Mutating a nanobody against ribosomal protein bS6

Our target is small ribosomal subunit protein bS6 from Chloroflexota: MSKNRIYELTVLIHPQLEEDARKQLVEQITKMVSVGEGADEQIAVTHWGSRSMAYEIKNSREAYYVYFEGPMDGSKIREVERQFTYNDDILRYLFVRKED

Our starting nanobody, numbered sequentially along its chain, is: DVQLVESGGGLVQPGGSLRLSCAASGRPISSYRNGWFRQAPGKEREFVVAILPSGTTIDAVSLEGRFTISRDNAKNTVYLQINSLRPEDTAVYYCASARPRRGGVVPTPEFMDYWGQGTLVTVSS

The two are predicted to dock like this:
Amino acid sequence: MSKNRIYELTVLIHPQLEEDARKQLVEQITKMVSVGEGADEQIAVTHWGSRSMAYEIKNSREAYYVYFEGPMDGSKIREVERQFTYNDDILRYLFVRKED
Amino acid sequence: DVQLVESGGGLVQPGGSLRLSCAASGRPISSYRNGWFRQAPGKEREFVVAILPSGTTIDAVSLEGRFTISRDNAKNTVYLQINSLRPEDTAVYYCASARPRRGGVVPTPEFMDYWGQGTLVTVSS
């Protein structure tokens, strides 16, 4: 197996999504990016909360910002991005790779 | 209290390379997250690459590693090396800096504290 790299993922969630549904979405995202069963806890999740965006997306000028950091499976990123694009509750996402 | 000035943009051929510079004044860049964003015509300003005070770099996965950031603390300057240029890389490239914060800094435009005026890179089709 290839060595799993540390990635950062920023997800901007539609502010109309209710808190319980947002928590479920964050848990689903964590599982989607984790490198294996039981690896969810290796992903650090930071809730930055609601903030104004620099531009309007899907009729919203605000988003709920969530930041994920940890080991992720780089081979899954394209499929995860595809699923995010079709999710109406996700306004924007950005995967970044960390290099030391 | 920080000023950023980009330079080095211009017209390049596909497959070529280009190096952009961002000269900073006011405060030492070694204490900041320094990075590059770009904005293509009709598109949103998007993150490209950044370097942390520690020297750790981060880069957008979608850009396939073609963009490399480096820093010269003595000159208070950040560089962007762009390789294997493609027509879709045509954009205004912006240097940006963010003050250190607990919990990190999200690589989106609204989290940056200082911006340069931008330098245009045009890749011929």
């Amino acid at each position: 197996m290839s060595k799993n790299r540390i990635y950062e993922l920023t997800v901007l969630i539609h502010p109309q999504l209710e808190e319980d549904a947002r928590k479920q979405l964050v848990e689903q995202i964590t599982k989607m990016v984790s490198v294996g069963e039981g690896a969810d806890e290796q992903i650090a999740v930071t809730h930055w909360g609601s903030r104004s965006m620099a531009y309007e997306i899907k009729n919203s000028r605000e988003a709920y910002y969530v930041y994920f950091e940890g080991p992720m499976d780089g081979s899954k990123i394209r499929e995860v991005e595809r699923q995010f694009t079709y999710n109406d509750d996700i306004l924007r996402y950005l995967f970044v790779r960390k290099e030391d | 209290d920080v000023q950023l000035v980009e330079s080095g943009g211009g017209l390049v051929q596909p497959g070529g390379s280009l190096r952009l510079s961002c000269a900073a004044s006011g405060r030492p860049i070694s204490s900041y997250r320094n990075g590059w964003f770009r904005q293509a015509p009709g598109k949103e300003r998007e993150f490209v690459v950044a370097i942390l005070p520690s020297g750790t770099t981060i880069d957008a996965v979608s850009l396939e590693g073609r963009f490399t950031i480096s820093r010269d603390n003595a000159k208070n300057t950040v560089y962007l090396q762009i390789n294997s240029l493609r027509p879709e890389d045509t954009a205004v490239y912006y240097c940006a800096s963010a003050r250190p914060r607990r919990g990190g800094v999200v690589p989106t435009p609204e989290f940056m504290d200082y911006w340069g005026q931008g330098t245009l890179v045009t890749v011929s089709s």

Every structure and every effect on binding here is computed rather than measured.

Mutant 1. Against the target, I58→T + V105→Q is predicted to perform better than the parent sequence. In CDR2, the smaller, more polar threonine rests on target V96 and K98, just as isoleucine does. In CDR3, Q105 now grazes target E8 and Y67, while binder R101 settles against target W48. We cannot yet divide the credit, and we carry both mutations forward.

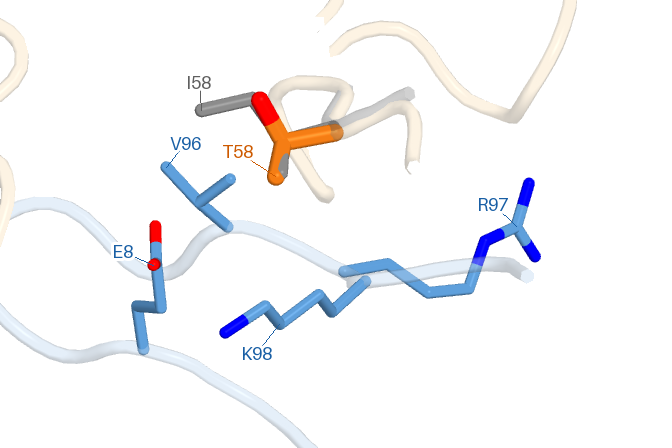
I58→T beside target E8, V96, R97 and K98, with the old side chain gray, the new one orange and target residues blue. Each close-up shows one of several predicted models, with close polar atoms joined by dashes; only those that persist from model to model count as bonds in the text.

Mutant 2. The model suggests that R33→K + F111→L lowers affinity. In CDR1, position 33 loses only a faint contact with target E8. In CDR3, F111 lies against target W48, R51 and Y65, whereas leucine merely brushes R51. Hydrogen bonds from binder Q39 to target Y55 and binder E110 to target Y65 also disappear. The missing aromatic ring is the likelier cause, and we keep the parent sequence.

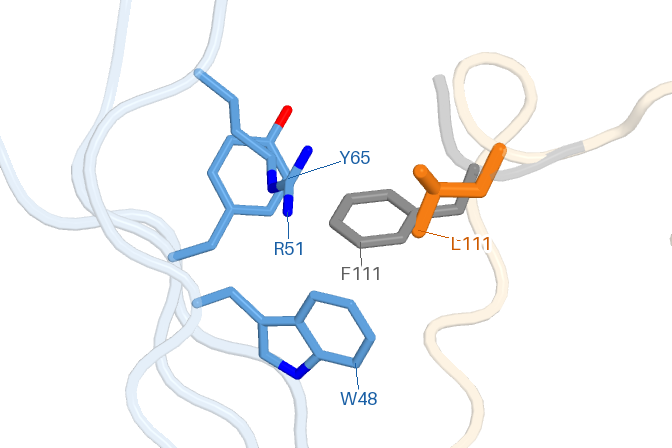
F111→L beside target W48, R51 and Y65.

Mutant 3. With T58→I, predicted binding trails that of the parent sequence. This reversal tests position 58 alone, so threonine does earn credit. Both side chains touch target V96 and K98, and the local contacts do not explain the preference, although binder R101 loses its hold on target W48. T58 stays.

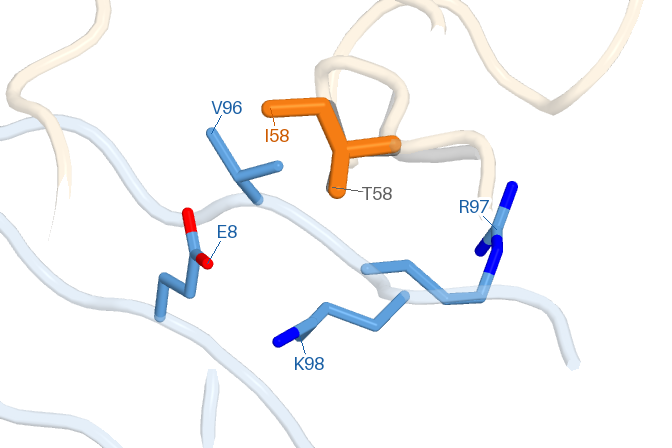
T58→I beside target E8, V96, R97 and K98.

Mutant 4. From what the model says, T58→I + P100→T + E110→G likely diminishes binding severely. No reliable complex emerges, so we can consider only the old contacts. Binder P100 in CDR3 has no consistent partner, but E110 leans on target M53 and Y65 and hydrogen-bonds to Y65, which a glycine cannot reproduce. That loss may add to the cost of isoleucine at 58. We discard the set.

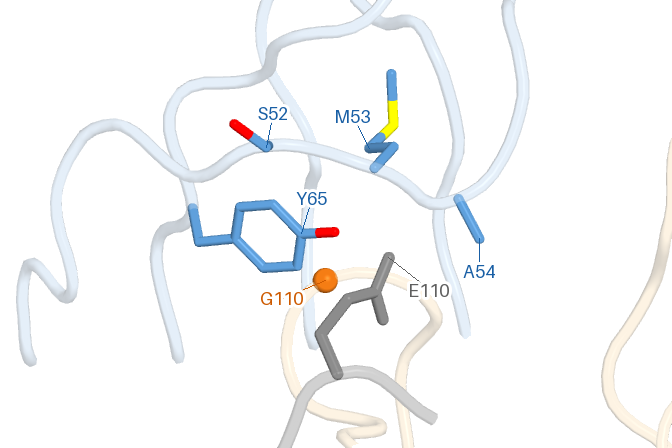
E110→G beside target S52, M53, A54 and Y65.

Mutant 5. Applied to this binder, T57→A + G104→P is predicted to be beneficial. In CDR2, A57 keeps the backbone hydrogen bond to target E99 and also nestles against that residue. In CDR3, glycine only skims target W48 and Y67, while the proline ring sits against both and reaches T46; it may also stiffen the loop. The contact between binder R101 and target W48 goes, so it seems dispensable. This pair joins the parent sequence.

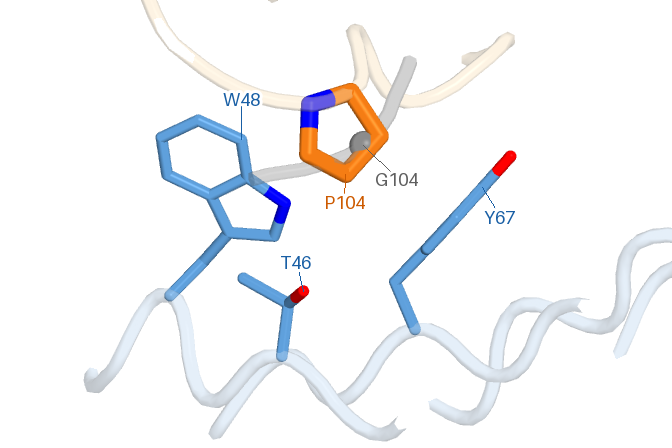
G104→P beside target T46, W48 and Y67.

Mutant 6. The A98→T mutant is expected to bind about as strongly as the parent sequence. Neither side chain at this CDR3 position makes lasting contact with the target. Binder E110 picks up a contact with target M53, to no evident benefit, and we retain alanine.

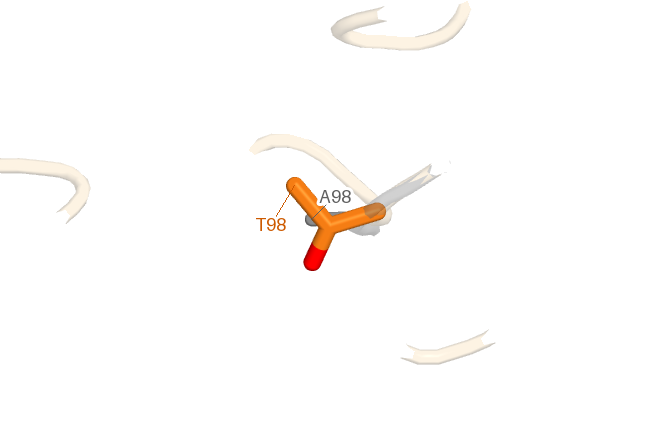
A98→T, with no target residue close enough to be drawn.

Mutant 7. Against the target, A57→G + D59→P is predicted to perform far worse than the parent sequence. The backbone hydrogen bonds from CDR2 to target R97 and E99 survive. However, glycine gives up alanine's contact with E99, and proline, though it touches E99, loses aspartate's salt bridge and packing with R97. A new salt bridge from binder E64 to target R78 does not compensate. Backbone pairing alone appears insufficient, and we keep neither mutation.

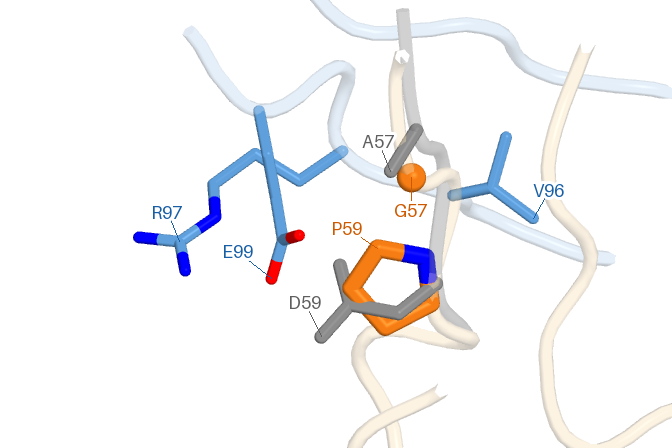
A57→G + D59→P beside target V96, R97 and E99.

Mutant 8. The model suggests that T58→K + D59→Y + E110→S leaves affinity much lower, and it finds no dependable binding geometry. Lysine would put a positive charge near target K98, tyrosine cannot form the salt bridge to target R97, and serine is probably too short to lie against target Y65. Any of these could matter, so the parent sequence stands.

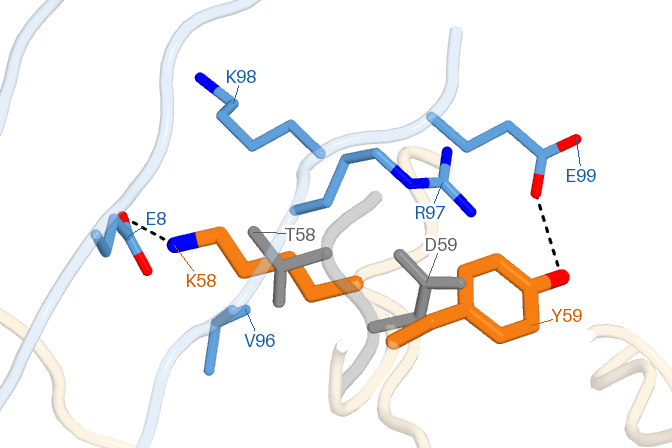
T58→K + D59→Y beside target E8, V96, R97, K98 and E99.

Mutant 9. With T58→N + D59→E, computed binding falls far behind that of the parent sequence. Asparagine still touches target V96 but no longer K98. Glutamate preserves the salt bridge and backbone hydrogen bond to target R97, yet stops packing against it. The charge is unchanged, so close fit along this target strand may matter too. We drop both mutations without knowing which costs more.

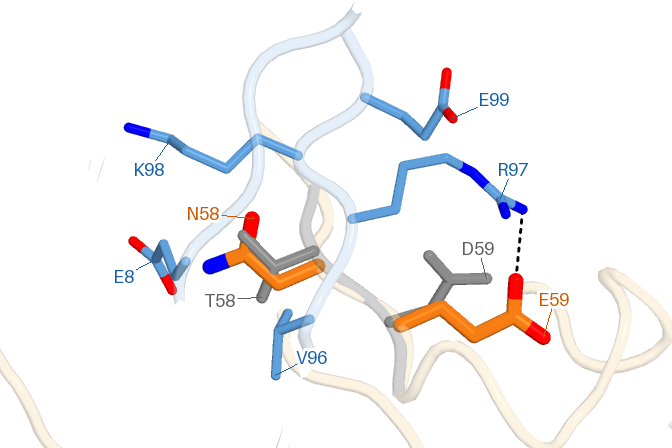
T58→N + D59→E beside target E8, V96, R97, K98 and E99.

Mutant 10. According to the model, T56→H + V106→W + E110→V likely weakens binding greatly, and the binder cannot be placed with confidence. In the parent sequence, CDR2's T56 lightly touches target K98 and E99, and CDR3's V106 rests on target T10 and W48, where tryptophan might be too bulky. Valine at 110 also cannot hydrogen-bond to target Y65 through its side chain. None is carried forward.

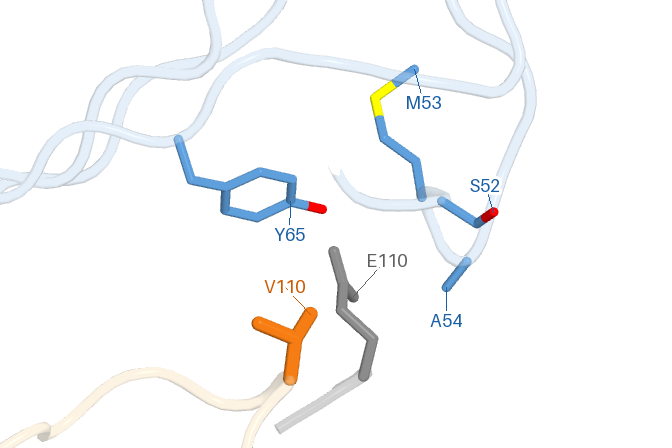
E110→V, laid onto the parent sequence's pose, beside target S52, M53, A54 and Y65.

Mutant 11. On its own, F111→M is predicted to be highly detrimental. Methionine keeps the contact with target W48 but loses R51 and Y65. Next door, binder E110 lets go of target Y65 and turns toward M53 and the backbone of A54. Together with the leucine result, this suggests that greasiness is not enough: a flat ring suits these aromatic and arginine partners and may help position E110. F111 stays.

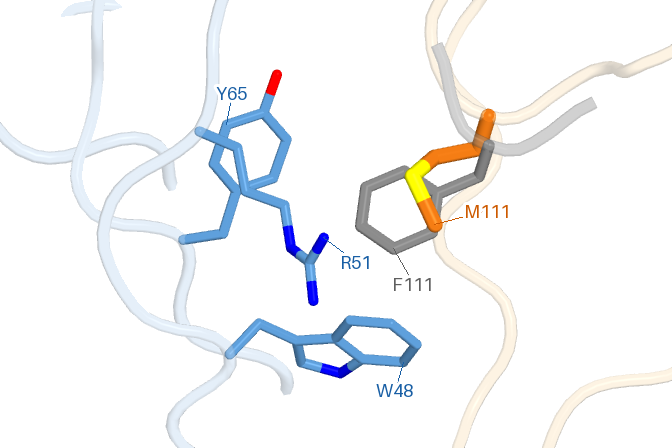
F111→M beside target W48, R51 and Y65.

Mutant 12. The E110→D mutant is expected to bind much less strongly than the parent sequence. Aspartate has the same charge and still hydrogen-bonds to target Y65, but it no longer packs against that tyrosine. We infer that glutamate's extra methylene lets it do both jobs at once, and we keep E110.

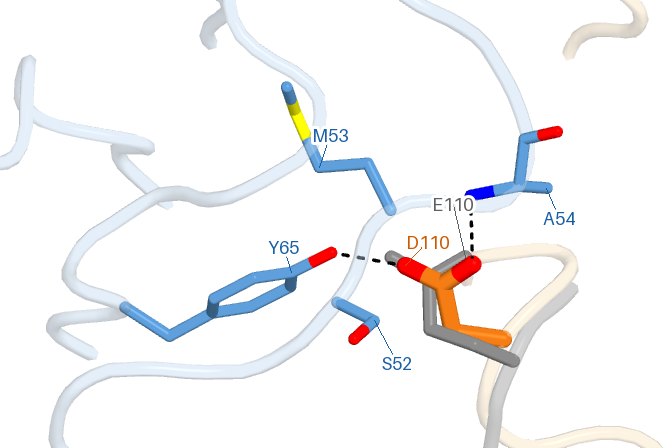
E110→D beside target S52, M53, A54 and Y65.

Mutant 13. Against the target, A57→T + T58→F + P104→G performs worse than the parent sequence in the prediction. Phenylalanine keeps target V96 and K98 and extends to E8. The two reversions, however, surrender the packing on target E99, T46 and W48, leaving G104 just skirting Y67. Those losses could account for the result, so we cannot judge phenylalanine separately. We set all three aside.

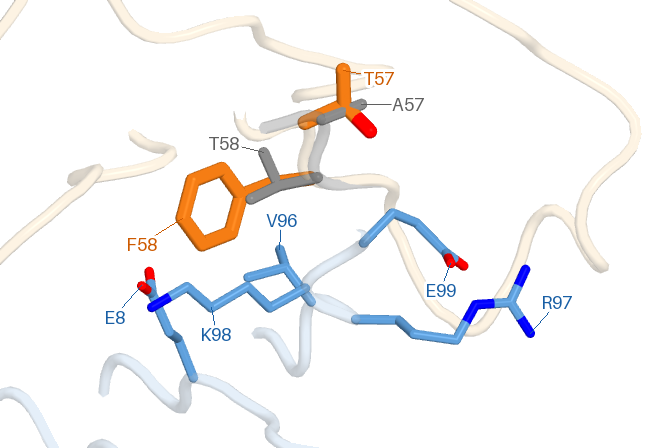
A57→T + T58→F beside target E8, V96, R97, K98 and E99.

Mutant 14. The model suggests that V106→I + P107→Y + T108→F raises affinity. All three lie in CDR3. I106 keeps target W48 but leaves T10, and Y107 lies on target V96 where proline meets L94. Threonine at 108 hardly reaches target Y65, whereas phenylalanine spreads across target T10, L12, R92 and L94. Binder E110 also gains contacts with target R51 and M53. Covering this partly hydrophobic sheet surface is a plausible explanation, though no mutation is isolated. We adopt all three.

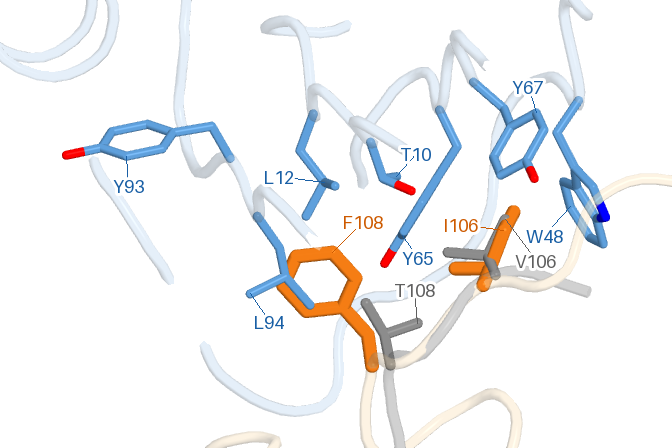
V106→I + T108→F beside target T10, L12, W48, Y65, Y67 and L94.

Mutant 15. With M112→A, predicted binding surpasses that of the parent sequence. Neither residue holds a contact with the target, so the effect is presumably indirect, perhaps letting CDR3 settle differently. Binder Y107 now touches and hydrogen-bonds to target E8, binder P104 trades target T46 and Y67 for R51, and binder I106 leaves target W48. We keep A112.

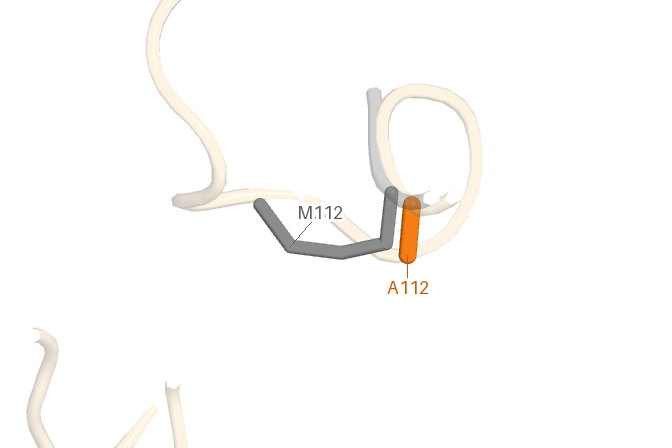
M112→A, with no target residue close enough to be drawn.

Mutant 16. From what the model says, T58→N + Y107→P + E110→V likely cuts binding sharply, with no trustworthy complex to inspect. Proline cannot supply tyrosine's hydrogen bond to target E8, and valine cannot replace glutamate's polar links to target Y65 and the A54 backbone. Asparagine at 58 may also contribute. The parent sequence stands.

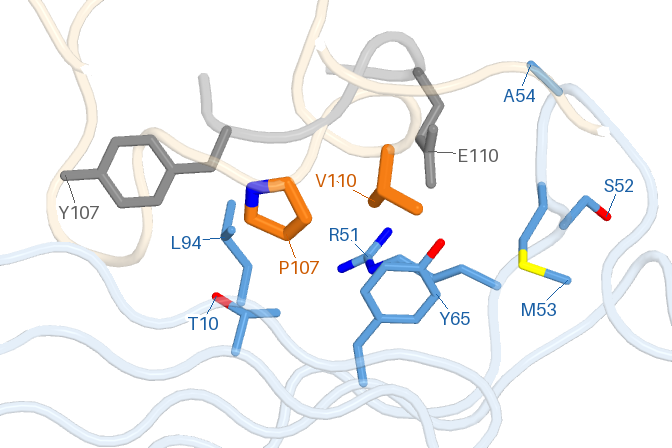
Y107→P + E110→V beside target T10, R51, M53, A54, Y65 and L94.

The best design is therefore mutant 15, which carries T57→A + I58→T + G104→P + V105→Q + V106→I + P107→Y + T108→F + M112→A. It has a confidently modelled interface and is predicted to bind far better than the starting nanobody.

Its sequence is: DVQLVESGGGLVQPGGSLRLSCAASGRPISSYRNGWFRQAPGKEREFVVAILPSGTATDAVSLEGRFTISRDNAKNTVYLQINSLRPEDTAVYYCASARPRRGPQIYFPEFADYWGQGTLVTVSS

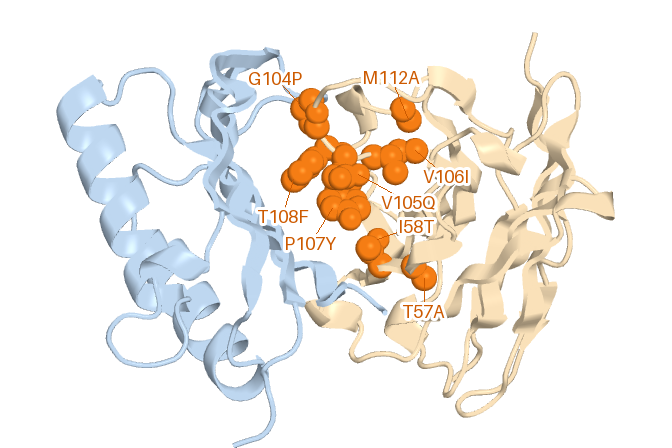
The whole final complex, with the target pale blue, the binder pale orange and side chains that differ from the start as orange spheres.

So what does bS6 want from a binder? Along the target stretch from F95 to E99, the predictions favor backbone pairing with binder positions 57, 59 and 61, backed by compact side chains: alanine at 57, threonine at 58, and aspartate at 59 against target R97. The framework helps, with binder V61 on target Y7, I77 and F95 through R97, binder F47 on target L94 and V96, and binder E44 on target Y55, though these positions remain unvaried here.

In CDR3, the clearest predicted preferences are a full-length glutamate at 110, reaching target M53, A54 and Y65, and phenylalanine at 111, against target R51 and Y65. With evidence only from combined mutations, the predictions also favor proline at 104 near target W48, tyrosine at 107 by target E8, and phenylalanine at 108 over target T10, L12, R92 and L94. Behind the interface, they prefer alanine to methionine at 112.

They argue against shortening E110, replacing F111 with a nonaromatic side chain, restoring isoleucine at 58 and, less cleanly, altering D59. On this target, keeping a charge or a hydrogen bond does not seem to suffice when the packing around it is lost.